# Designing a minibinder against Elongation factor P

The target is Elongation factor P from Sphingomonadales, possibly one domain of it.

Target sequence: MPILVAAVCLAAPAPALSQSGAPLTTLPVGRYQCSLPGDAGGAAWVPIEELRFSIKNASRYLSPQGDGTYLMRGKELVFTRGPLKDQRFQRMGTSILRKIGVDGSLSRLRCVRTGPLQ

Starting minibinder sequence: QFNRKIFNGSPEDKDAALSWISEELDPLSDDQAVRYLNNQARQAEQDGVDSSIIDLLRSAAKALSRSPGYKVTLRYNPETNRPEATYTRRQ

A model of the two together, with the target as the first chain:
């Protein structure tokens, strides 16, 4: 590894920011609906109505049970306040989130941005 | 529906969705996998998903129905902007 003298840009590593300390970002504003896959050979999707939420502005969300805040670091979402507090998701694309289970693995629950607010 | 927003979205969304379908297929029997793929294709068609995705899902179902003991892995190749299927023998 060559000597990375931080004299040039200590705040921003050379390859479009270092992978350590992933930057804070926001989720696209809109409504998100969550589902599990259906049984094998059954319906493709089973909606989880209670888990739906809307992203309103940077770092805020609304759900049927109330509002709160979230943090988005790199591709990892964590809800930090409100009814969804402590739930964690991994962003898989621009509009897809998969819940991170208690064991740290990606679960079969996914949430998808389904449209704009309202 | 969910499928339209994902499969008509970015290459990253398309790949994530196809990869997820591949994960859901993994524990299924051959008959279940064929039904799942055809059901996904039907719902995608109703939702106005790009026809290349629908065609891939249906051709994968047809291939699995003709070749028992194989599994399919679906990906979206951003280099070619095309959905792709890979078939491997189950062990």
């Amino acid at each position: 590894m060559p000597i990375l003298v931080a004299a040039v840009c200590l705040a921003a590593p050379a390859p479009a920011l270092s992978q350590s300390g992933a930057p804070l970002t926001t989720l696209p504003v809109g409504r998100y609906q969550c589902s599990l896959p259906g049984d094998a050979g059954g319906a493709a999707w089973v909606p989880i109505e209670e888990l739906r939420f809307s992203i309103k502005n940077a770092s805020r969300y609304l759900s049927p049970q109330g509002d709160g805040t979230y943090l988005m670091r790199g591709k990892e979402l964590v809800f930090t306040r409100g009814p969804l507090k402590d739930q964690r998701f991994q962003r898989m694309g621009t509009s897809i989130l998969r819940k991170i289970g208690v064991d740290g693995s990606l679960s079969r629950l996914r949430c998808v941005r389904t449209g704009p607010l309202q | 529906q969910f499928n339209r927003k994902i499969f008509n979205g970015s290459p990253e969304d398309k790949d994530a969705a196809l990869s997820w379908i591949s994960e859901e297929l993994d524990p299924l029997s051959d008959d279940q996998a064929v039904r799942y793929l055809n059901n996904q294709a039907r719902q995608a068609e109703q939702d106005g998903v790009d026809s290349s995705i629908i065609d891939l899902l249906r051709s994968a179902a047809k291939a699995l129905s003709r070749s028992p003991g194989y599994k399919v892995t679906l990906r979206y190749n951003p280099e070619t902007n095309r959905p792709e299927a890979t078939y491997t023998r189950r062990q």

Every structure and every outcome described here is a computer prediction; none has been measured in an experiment.

## Trial 1: N3->V, S10->Q, R35->Q

Q: The starting design is the first baseline. What happens when binder residues N3 (helix 1), S10 (a loop) and R35 (helix 3) become V, Q and Q?

A: Together the substitutions are expected to make almost no difference, so the baseline stays as it is. V3 rests against target W45, where N3 only grazed W45 and R110. Q10 touches T94 as lightly as S10 did, while Q35 sits more firmly against A40 and G41 than R35. Binder Q40 also reaches W45. The contacts don't show why these additions bring no gain; they may simply be worth little.

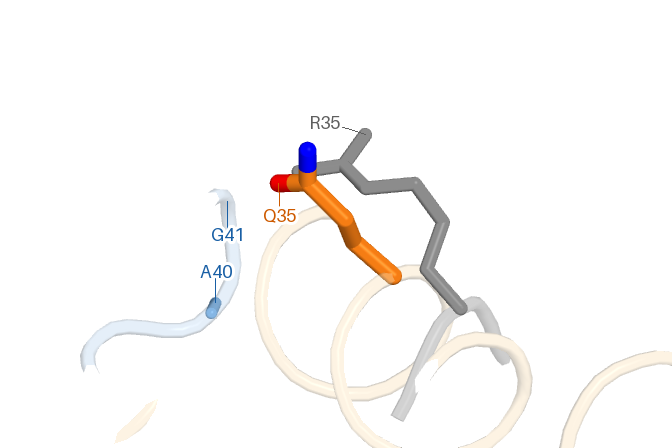
Close-up of R35->Q with target residues A40 and G41; the old side chain is gray, the new one orange and the target blue. The close-ups each come from a single predicted structure, whose polar contacts are dashed; the discussion ignores those that don't recur across predictions.

## Trial 2: E23->Q

Q: Binder E23, on helix 2, forms a salt bridge with target R98. What does a neutral Q do there?

A: This single substitution is predicted to weaken binding, and E23 remains in the baseline. The salt bridge disappears, and Q23 has no reliably predicted position against the target. The likely reason is charge: glutamine is close to glutamate in size but cannot offer arginine a negative partner.

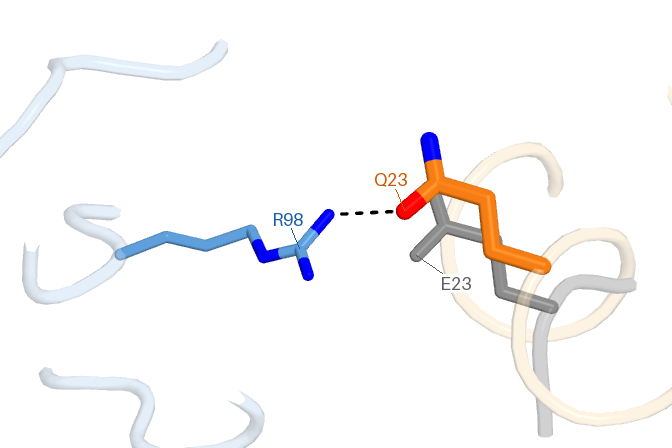
Close-up of E23->Q with target residue R98.

## Trial 3: W20->F

Q: Binder W20, on helix 2, lies against target P37, W45 and R110. How does a smaller aromatic ring do in its place?

A: The design is predicted to bind far better, and F20 is carried forward into a new baseline. F20 keeps P37 and R110, gives up W45, and adds R98 and R108. Nearby, binder K5 gains V112, E12 gains G93 and Q40 gains A44. A plausible reading is that the smaller ring fits more easily among the arginines while staying aromatic.

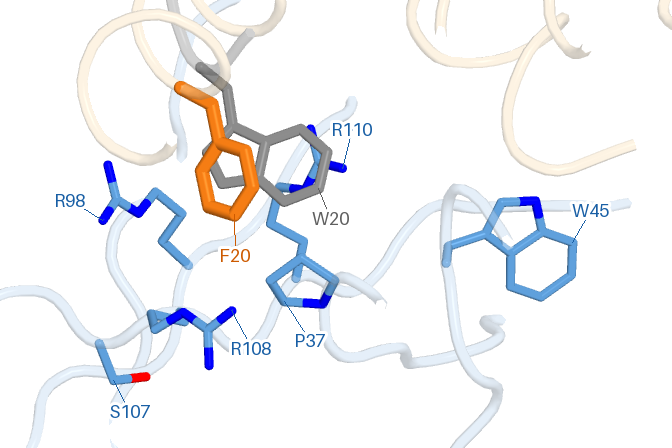
Close-up of W20->F with target residues P37, W45, R98, S107, R108 and R110.

## Trial 4: E12->K, A17->M, Q43->L

Q: What if helix 2 takes K12 and M17 while helix 3 takes L43?

A: The trio is expected to hurt binding badly, and none of it is kept. K12 has only a faint touch on target G93, which E12 held more firmly. M17 now lies against W45 and R110, and L43 covers A43 as well as A44. Binder N3 gains a hydrogen bond to W45, the K5 side chain bonds to the backbone of T114, and F20 reaches W45; K5 loses V112 and Q40 loses A44. With so much gained, the contacts don't explain the fall, and no one substitution can be blamed.

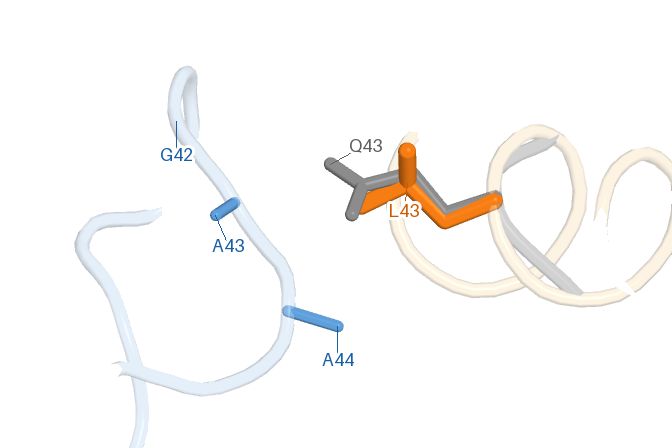
Close-up of Q43->L with target residues G42, A43 and A44, the old binder laid onto the new pose.

## Trial 5: F20->H, E23->D, N39->A

Q: What follows when F20 becomes H, E23 becomes the shorter acid D, and helix 3's N39 becomes A?

A: Binding is predicted to be much worse, so the baseline is unchanged. H20 touches target W45, R98 and R110 but leaves P37 and R108. D23 keeps the salt bridge with R98. A39 loses the side-chain hydrogen bond that N39 made to the backbone of G42. Binder F2 trades W45, R110 and V112 for Q33 and T114, and N3 gains a hydrogen bond to R110. Histidine's smaller, more polar ring may suit this site less well than phenylalanine, though the three changes are not separated.

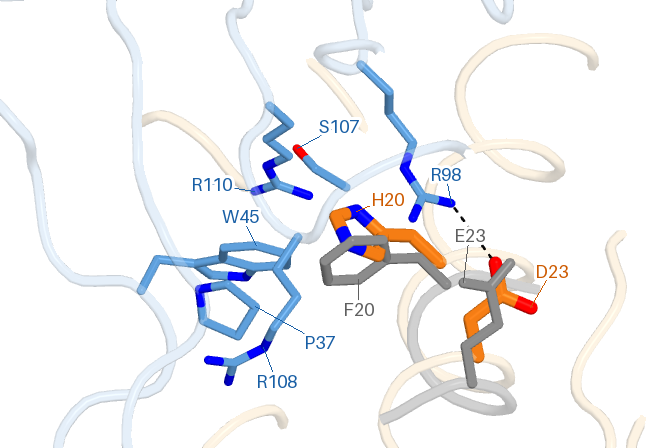
Close-up of F20->H and E23->D with target residues P37, W45, R98, S107, R108 and R110.

## Trial 6: K5->N, E12->L, E24->L, Q43->E

Q: How does the baseline respond to N5 on helix 1, L12 and L24 on helix 2, and E43 on helix 3?

A: The set is expected to help, and all four substitutions enter the new baseline. N5 still touches target V112 and T114. L12 nearly lets go of G93. L24 keeps P37 and R108 but gives up E24's salt bridge with R108. E43 touches A43 and A44, and its side chain bonds to the backbone of A44. Binder Q32 gains A40 and Y36 gains a hydrogen bond to the backbone of A44, while D13 loses one to the T94 side chain. Removing K5's positive charge near an arginine-rich surface may contribute, but the set does not show which change matters.

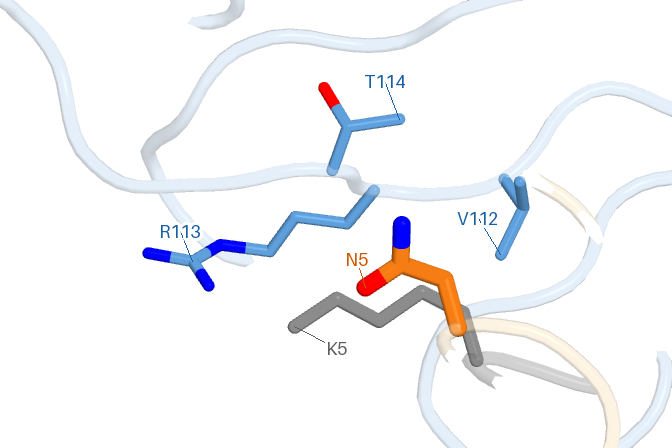
Close-up of K5->N with target residues V112, R113 and T114.

## Trial 7: F2->I, I6->R, D13->T, E43->M

Q: Binder F2 and I6 sit on helix 1, D13 on helix 2 and E43 on helix 3. Can I, R, T and M replace them together?

A: The combination is predicted to weaken binding severely, and the baseline holds. Before, F2 touched target S35, W45, R110 and V112; I6 lay against I96 and V112; D13 bonded to the backbone of T94 and S95; and E43 bonded to the backbone of A44. None of the replacements has a dependable predicted position. A charged arginine is probably a poor exchange for isoleucine beside nonpolar I96 and V112, but the other three changes may matter as much.

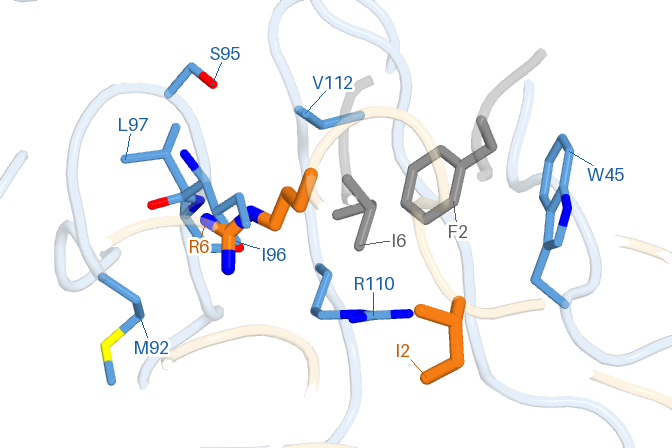
Close-up of I6->R and F2->I with target residues W45, M92, S95, I96, L97, R110 and V112, the variant laid onto the earlier design's pose.

## Trial 8: F2->P, S10->D, L12->E

Q: What do P2 at the start of helix 1, D10 in the loop and a return to E12 on helix 2 do together?

A: They are predicted to strengthen binding, and all three join the new baseline. P2 keeps target V112, leaves S35, W45 and R110, and picks up Q33 and T114. D10 retains the hydrogen bond to T94, and E12 regains G93. Binder N3 now bonds to R110, and the N5 side chain bonds to the backbone of R113 and T114. In exchange, N5 loses V112, F20 loses P37 and E43 loses A43. Two added acids may suit a target rich in arginine, though their share of the gain is unknown.

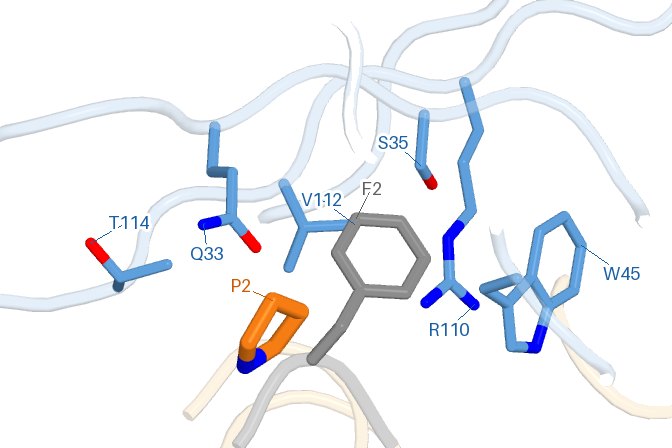
Close-up of F2->P with target residues Q33, S35, W45, R110, V112 and T114.

## Trial 9: P2->F, D13->G, Q40->Y, E43->K

Q: What if F returns at position 2 while D13, Q40 and E43 become G, Y and K?

A: This group is expected to be strongly harmful, and the baseline remains. The whole binding pose shifts. F2 touches target Q33, S35 and W45 instead of Q33, V112 and T114. G13 only skims I96, losing D13's contacts with G93, T94 and S95 and its hydrogen bonds. Y40 keeps A44 and the hydrogen bond to W45, while K43 has little hold on the target. Elsewhere F20 regains P37, but N3 loses R110, N5 loses its bond to the backbone of T114, and L24 loses W45. Glycine has no side chain to replace aspartate's bonds, a likely part of the problem.

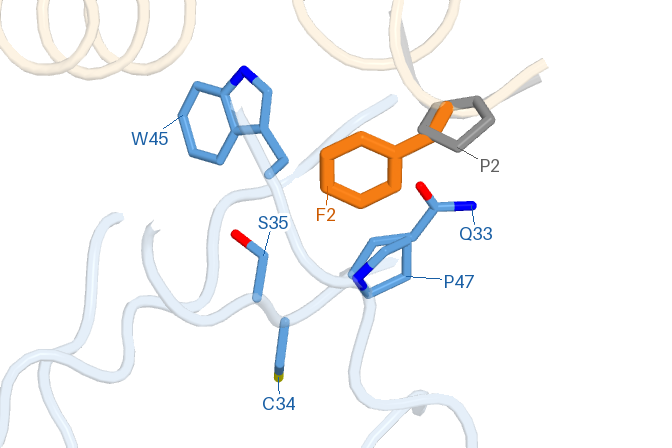
Close-up of P2->F with target residues Q33, C34, S35, W45 and P47, the old binder laid onto the new pose.

## Trial 10: E12->H, D13->Y, L24->W

Q: Can helix 2 take rings at positions 12, 13 and 24?

A: The change is predicted to make binding far worse, so E12, D13 and L24 stay. They had touched target G93; G93, T94 and S95; and P37, W45 and R108, respectively, with D13 also hydrogen-bonding to T94 and S95. None of the three new side chains is placed with confidence. Their added bulk may be hard to fit, but the trio does not show where the trouble begins.

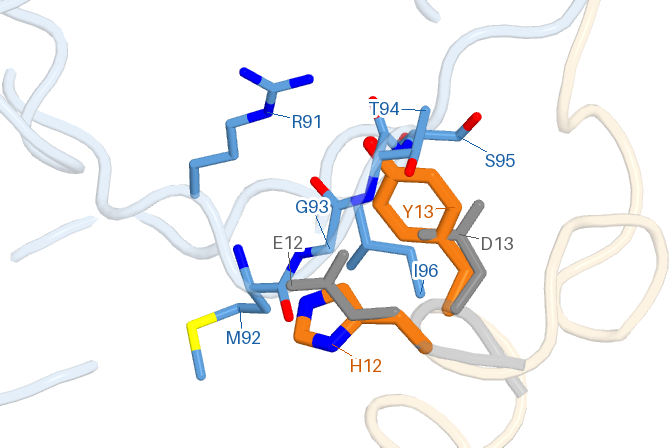
Close-up of D13->Y and E12->H with target residues R91, M92, G93, T94, S95 and I96, the variant laid onto the earlier design's pose.

## Trial 11: P2->F, A16->S, A17->V, F20->Y

Q: What happens when F2 is combined with S16, V17 and Y20 on helix 2?

A: A large loss of binding is predicted, and the baseline does not change. P2 had touched target Q33, V112 and T114, A16 had touched M92, and F20 had held W45, R98, R108 and R110; A17 had no lasting contact. All four replacements lack a trustworthy position. Tyrosine's extra hydroxyl may be unwelcome where phenylalanine sits, but this group cannot isolate its effect.

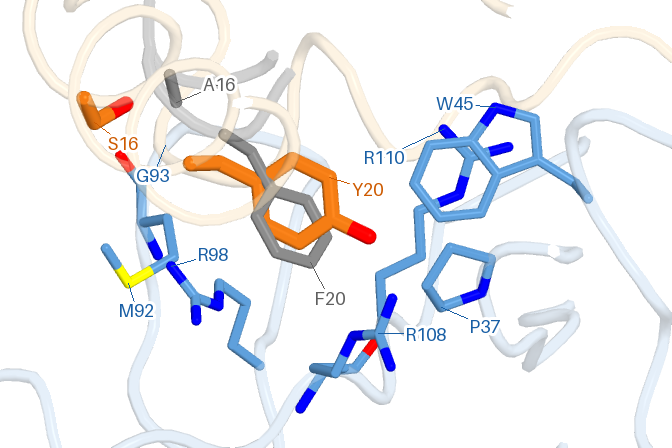
Close-up of F20->Y and A16->S with target residues P37, W45, M92, G93, R98, R108 and R110, the variant laid onto the earlier design's pose.

## Trial 12: I6->R, E12->Q, L24->Q

Q: What if I6 and L24 become polar and E12 loses its charge?

A: The three substitutions are expected to hurt, and they are dropped. R6 keeps target I96 and V112 and adds hydrogen bonds to S95 and the backbone of R113. Q12 exchanges its contact with G93 for a hydrogen bond to T94. Q24 keeps P37, loses W45 and bonds to R108. Binder R4 gains a bond from its backbone to R110, and F20 regains P37; P2 loses V112, N3 loses R110, and N5 loses its bond to the backbone of R113. New hydrogen bonds may not repay the loss of nonpolar side chains.

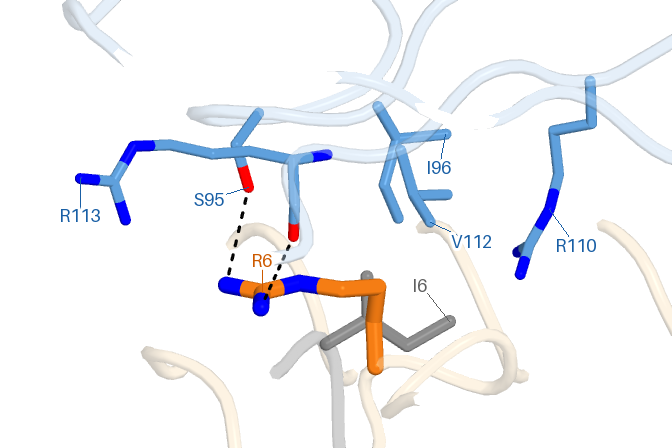
Close-up of I6->R with target residues S95, I96, R110, V112 and R113.

## Trial 13: N3->E, A17->S, E43->S

Q: What do E3, S17 and S43 do to the baseline?

A: They are predicted to weaken binding greatly, leaving the baseline in place. E3 touches target T114 but loses N3's hydrogen bond to R110; S17 makes one to R110 instead. S43 is too short to keep much of E43's hold on A44. Binder R4 bonds to Q33 and also touches T114, while P2 loses V112 and N5 loses its bonds to the backbone of R113 and T114. These exchanges don't clearly account for so large a drop.

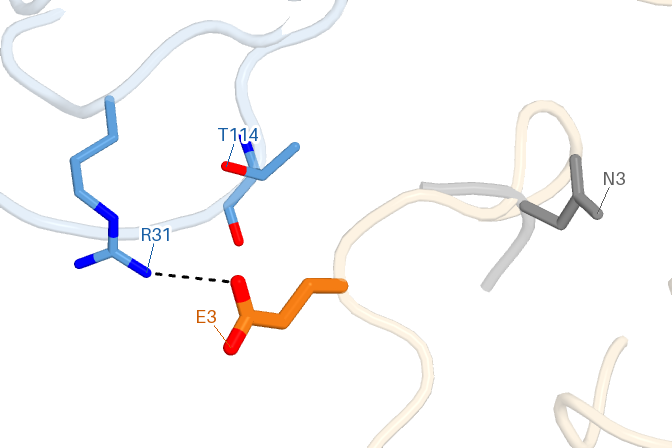
Close-up of N3->E with target residues R31 and T114, the old binder laid onto the new pose.

## Trial 14: E43->K

Q: Binder E43 touches target A44 and bonds to its backbone. What does reversing the charge do?

A: On its own, the substitution is predicted to leave binding about the same, and E43 is retained. K43 still touches A44 but loses the hydrogen bond. Binder N3 moves its hydrogen bond from R110 to R31 and touches T114, R4 pairs backbone to backbone with T114, and P2 loses V112 and T114. Gains and losses may roughly cancel, suggesting that neither E43's charge nor its bond is essential.

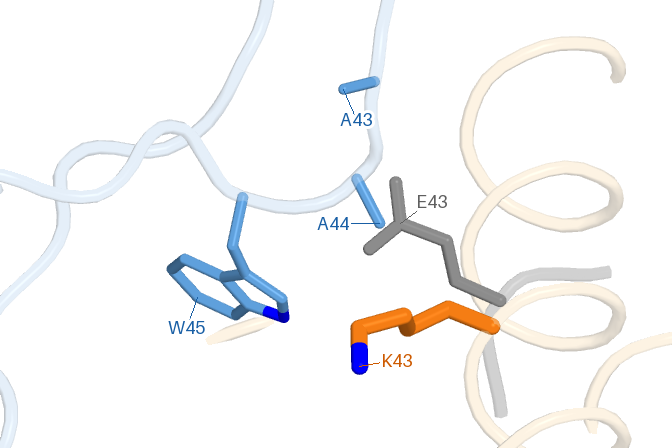
Close-up of E43->K with target residues A43, A44 and W45.

## Trial 15: D13->Y

Q: What does Y13 do without any companion change?

A: This one substitution is expected to damage binding severely, so D13 stays. D13 touches target G93, T94 and S95, with hydrogen bonds to S95 and to the backbone of T94 and S95. Y13 has no reliable placement. Tyrosine is much bulkier and lacks aspartate's charge, which probably makes it a poor substitute here. Since Y13 also appeared in trial 10, it could account for much of that result.

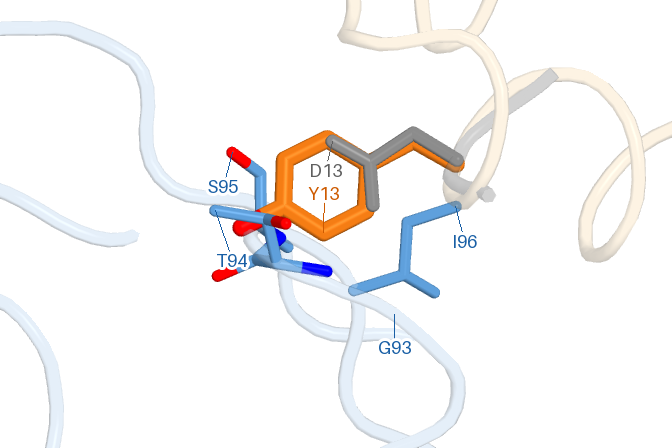
Close-up of D13->Y with target residues G93, T94, S95 and I96, the variant laid onto the earlier design's pose.

## Trial 16: N5->E

Q: The side chain of binder N5 bonds to the backbone of target R113 and T114. Does E do as well?

A: Predicted binding is essentially unchanged, and the baseline keeps N5. E5 still touches T114 but loses both hydrogen bonds. Its negative charge near the target's arginines may make up for them, or the bonds may matter little.

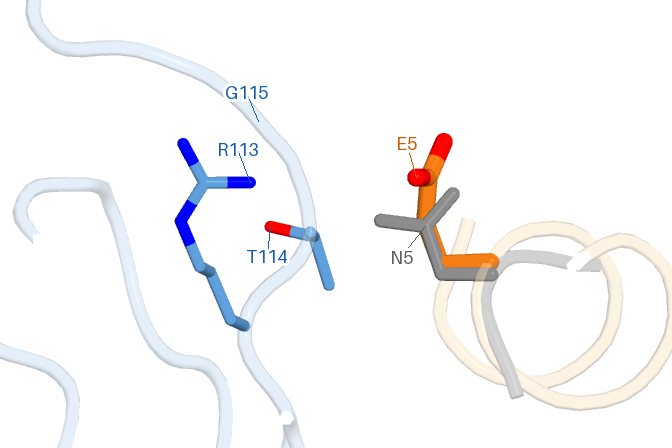
Close-up of N5->E with target residues R113, T114 and G115.

## Trial 17: D10->S, D13->V, R35->L, Q40->N

Q: What if both aspartates go, along with R35 and Q40 on helix 3?

A: The group is predicted to bind much worse, and nothing is carried forward. D10 had a hydrogen bond to target T94, D13 its bonds to T94 and S95, and Q40 contacts with A44 and W45; R35 merely brushed A40. The replacements have no settled positions. Valine's side chain cannot form hydrogen bonds, so V13 is a likely contributor, but not a proven sole cause.

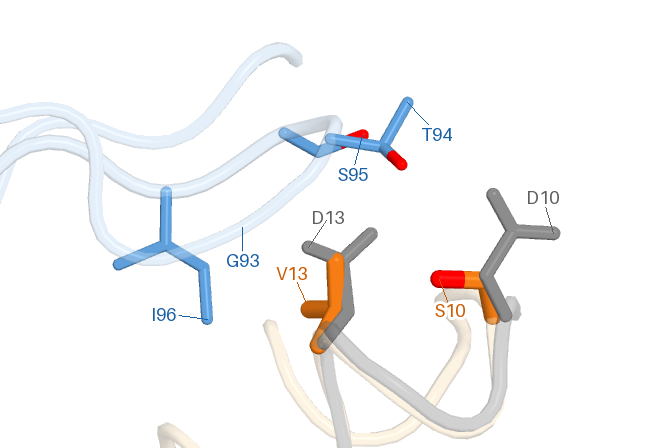
Close-up of D13->V and D10->S with target residues G93, T94, S95 and I96, the variant laid onto the earlier design's pose.

## Trial 18: N3->V, N5->E, E43->L, L64->M

Q: How does E5 fare alongside V3, L43 and helix 4's M64?

A: The combination is expected to hurt binding, and the baseline stands. V3 loses the hydrogen bond to target R110, E5 only lightly meets R113 and T114, and L43 keeps A44 without the backbone bond. Position 64 has no lasting contact before or after. Binder L24 loses W45, Q32 loses A40, and Y36 loses its bond to the backbone of A44. As E5 alone changed little, the harm probably comes from the other changes or from the combination.

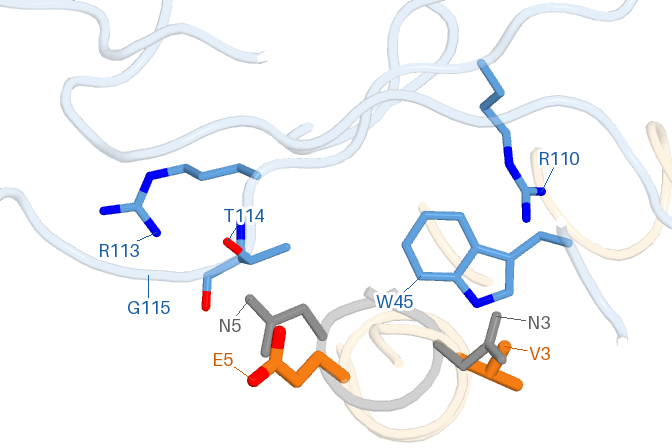
Close-up of N5->E and N3->V with target residues W45, R110, R113, T114 and G115.

## Trial 19: E12->D, F20->W, E43->Q

Q: What happens if W returns at position 20, with D12 and Q43 beside it?

A: Binding is predicted to weaken markedly, and the baseline is kept. W20 touches target P37, R98 and R110 but gives up W45 and R108. D12 has only light contact with M92 and G93, and Q43 keeps A44 without the backbone bond. Binder N3 exchanges R110 for W45, N5 loses T114, and L24 loses W45. Tryptophan's larger ring may again fit less well than phenylalanine, though it is not tested alone here.

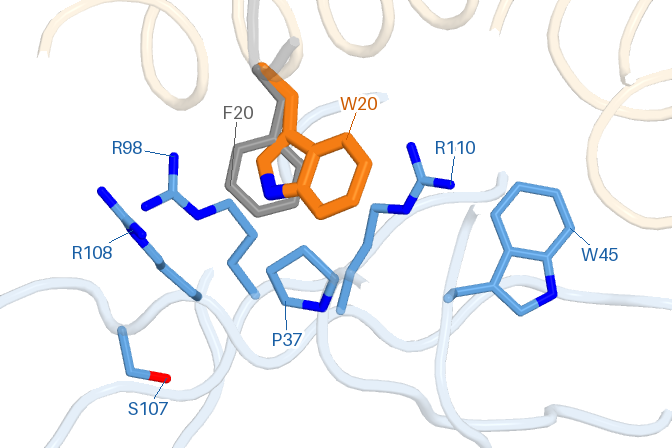
Close-up of F20->W with target residues P37, W45, R98, S107, R108 and R110.

## The best design and what this target wants

The overall best is the baseline set in trial 8. It carries F2->P, K5->N, S10->D, W20->F, E24->L and Q43->E, and is predicted to bind far better than the starting design.

Best design sequence: QPNRNIFNGDPEDKDAALSFISELLDPLSDDQAVRYLNNQAREAEQDGVDSSIIDLLRSAAKALSRSPGYKVTLRYNPETNRPEATYTRRQ

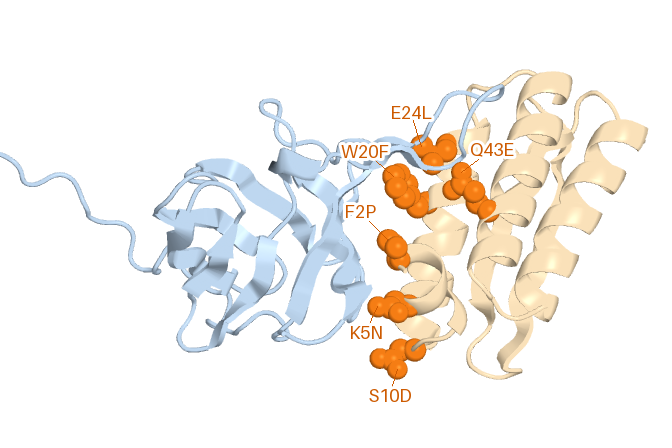
The whole final complex, with the target pale blue, the binder pale orange and the side chains that differ from the start as orange spheres.

Q: What do the predictions favor in a binder for this target?

A: Helix 2 carries the clearest lessons. Position 20 favors phenylalanine among target W45, R98, R108 and R110: replacing W with F helped greatly on its own, while H, Y and W each appeared later in groups that did much worse. Position 13 favors aspartate, which bonds to T94 and S95. Y alone was severely harmful, and T, G and V all came in failing groups. Position 23 favors an acid facing R98; neutral Q alone hurt, while D kept the salt bridge but came in a poor group.

The nonpolar positions are supported less directly. I6 suits I96 and V112, and both groups containing R6 did worse. L24 suits P37, W45 and R108; it arrived in a helpful group, and groups replacing it with W or Q did worse. P2 also arrived in a helpful group, and neither later group restoring F2 did well.

D10, bonded to T94, and E12, against G93, fit an arginine-rich target, but neither was tested alone. L12 even arrived in a helpful group, so the need for an acid there is uncertain. On helix 3, polar N39 and Q40 reach G42, A44 and W45, again without isolated tests.

Positions 5 and 43 look more forgiving: N5->E and E43->K each changed little alone. What to avoid, above all, is a bulky ring at position 13, the loss of the acid at position 23, or an oversized ring at position 20. Contact gains alone are a weak guide, since several variants gained contacts and were still predicted to bind worse.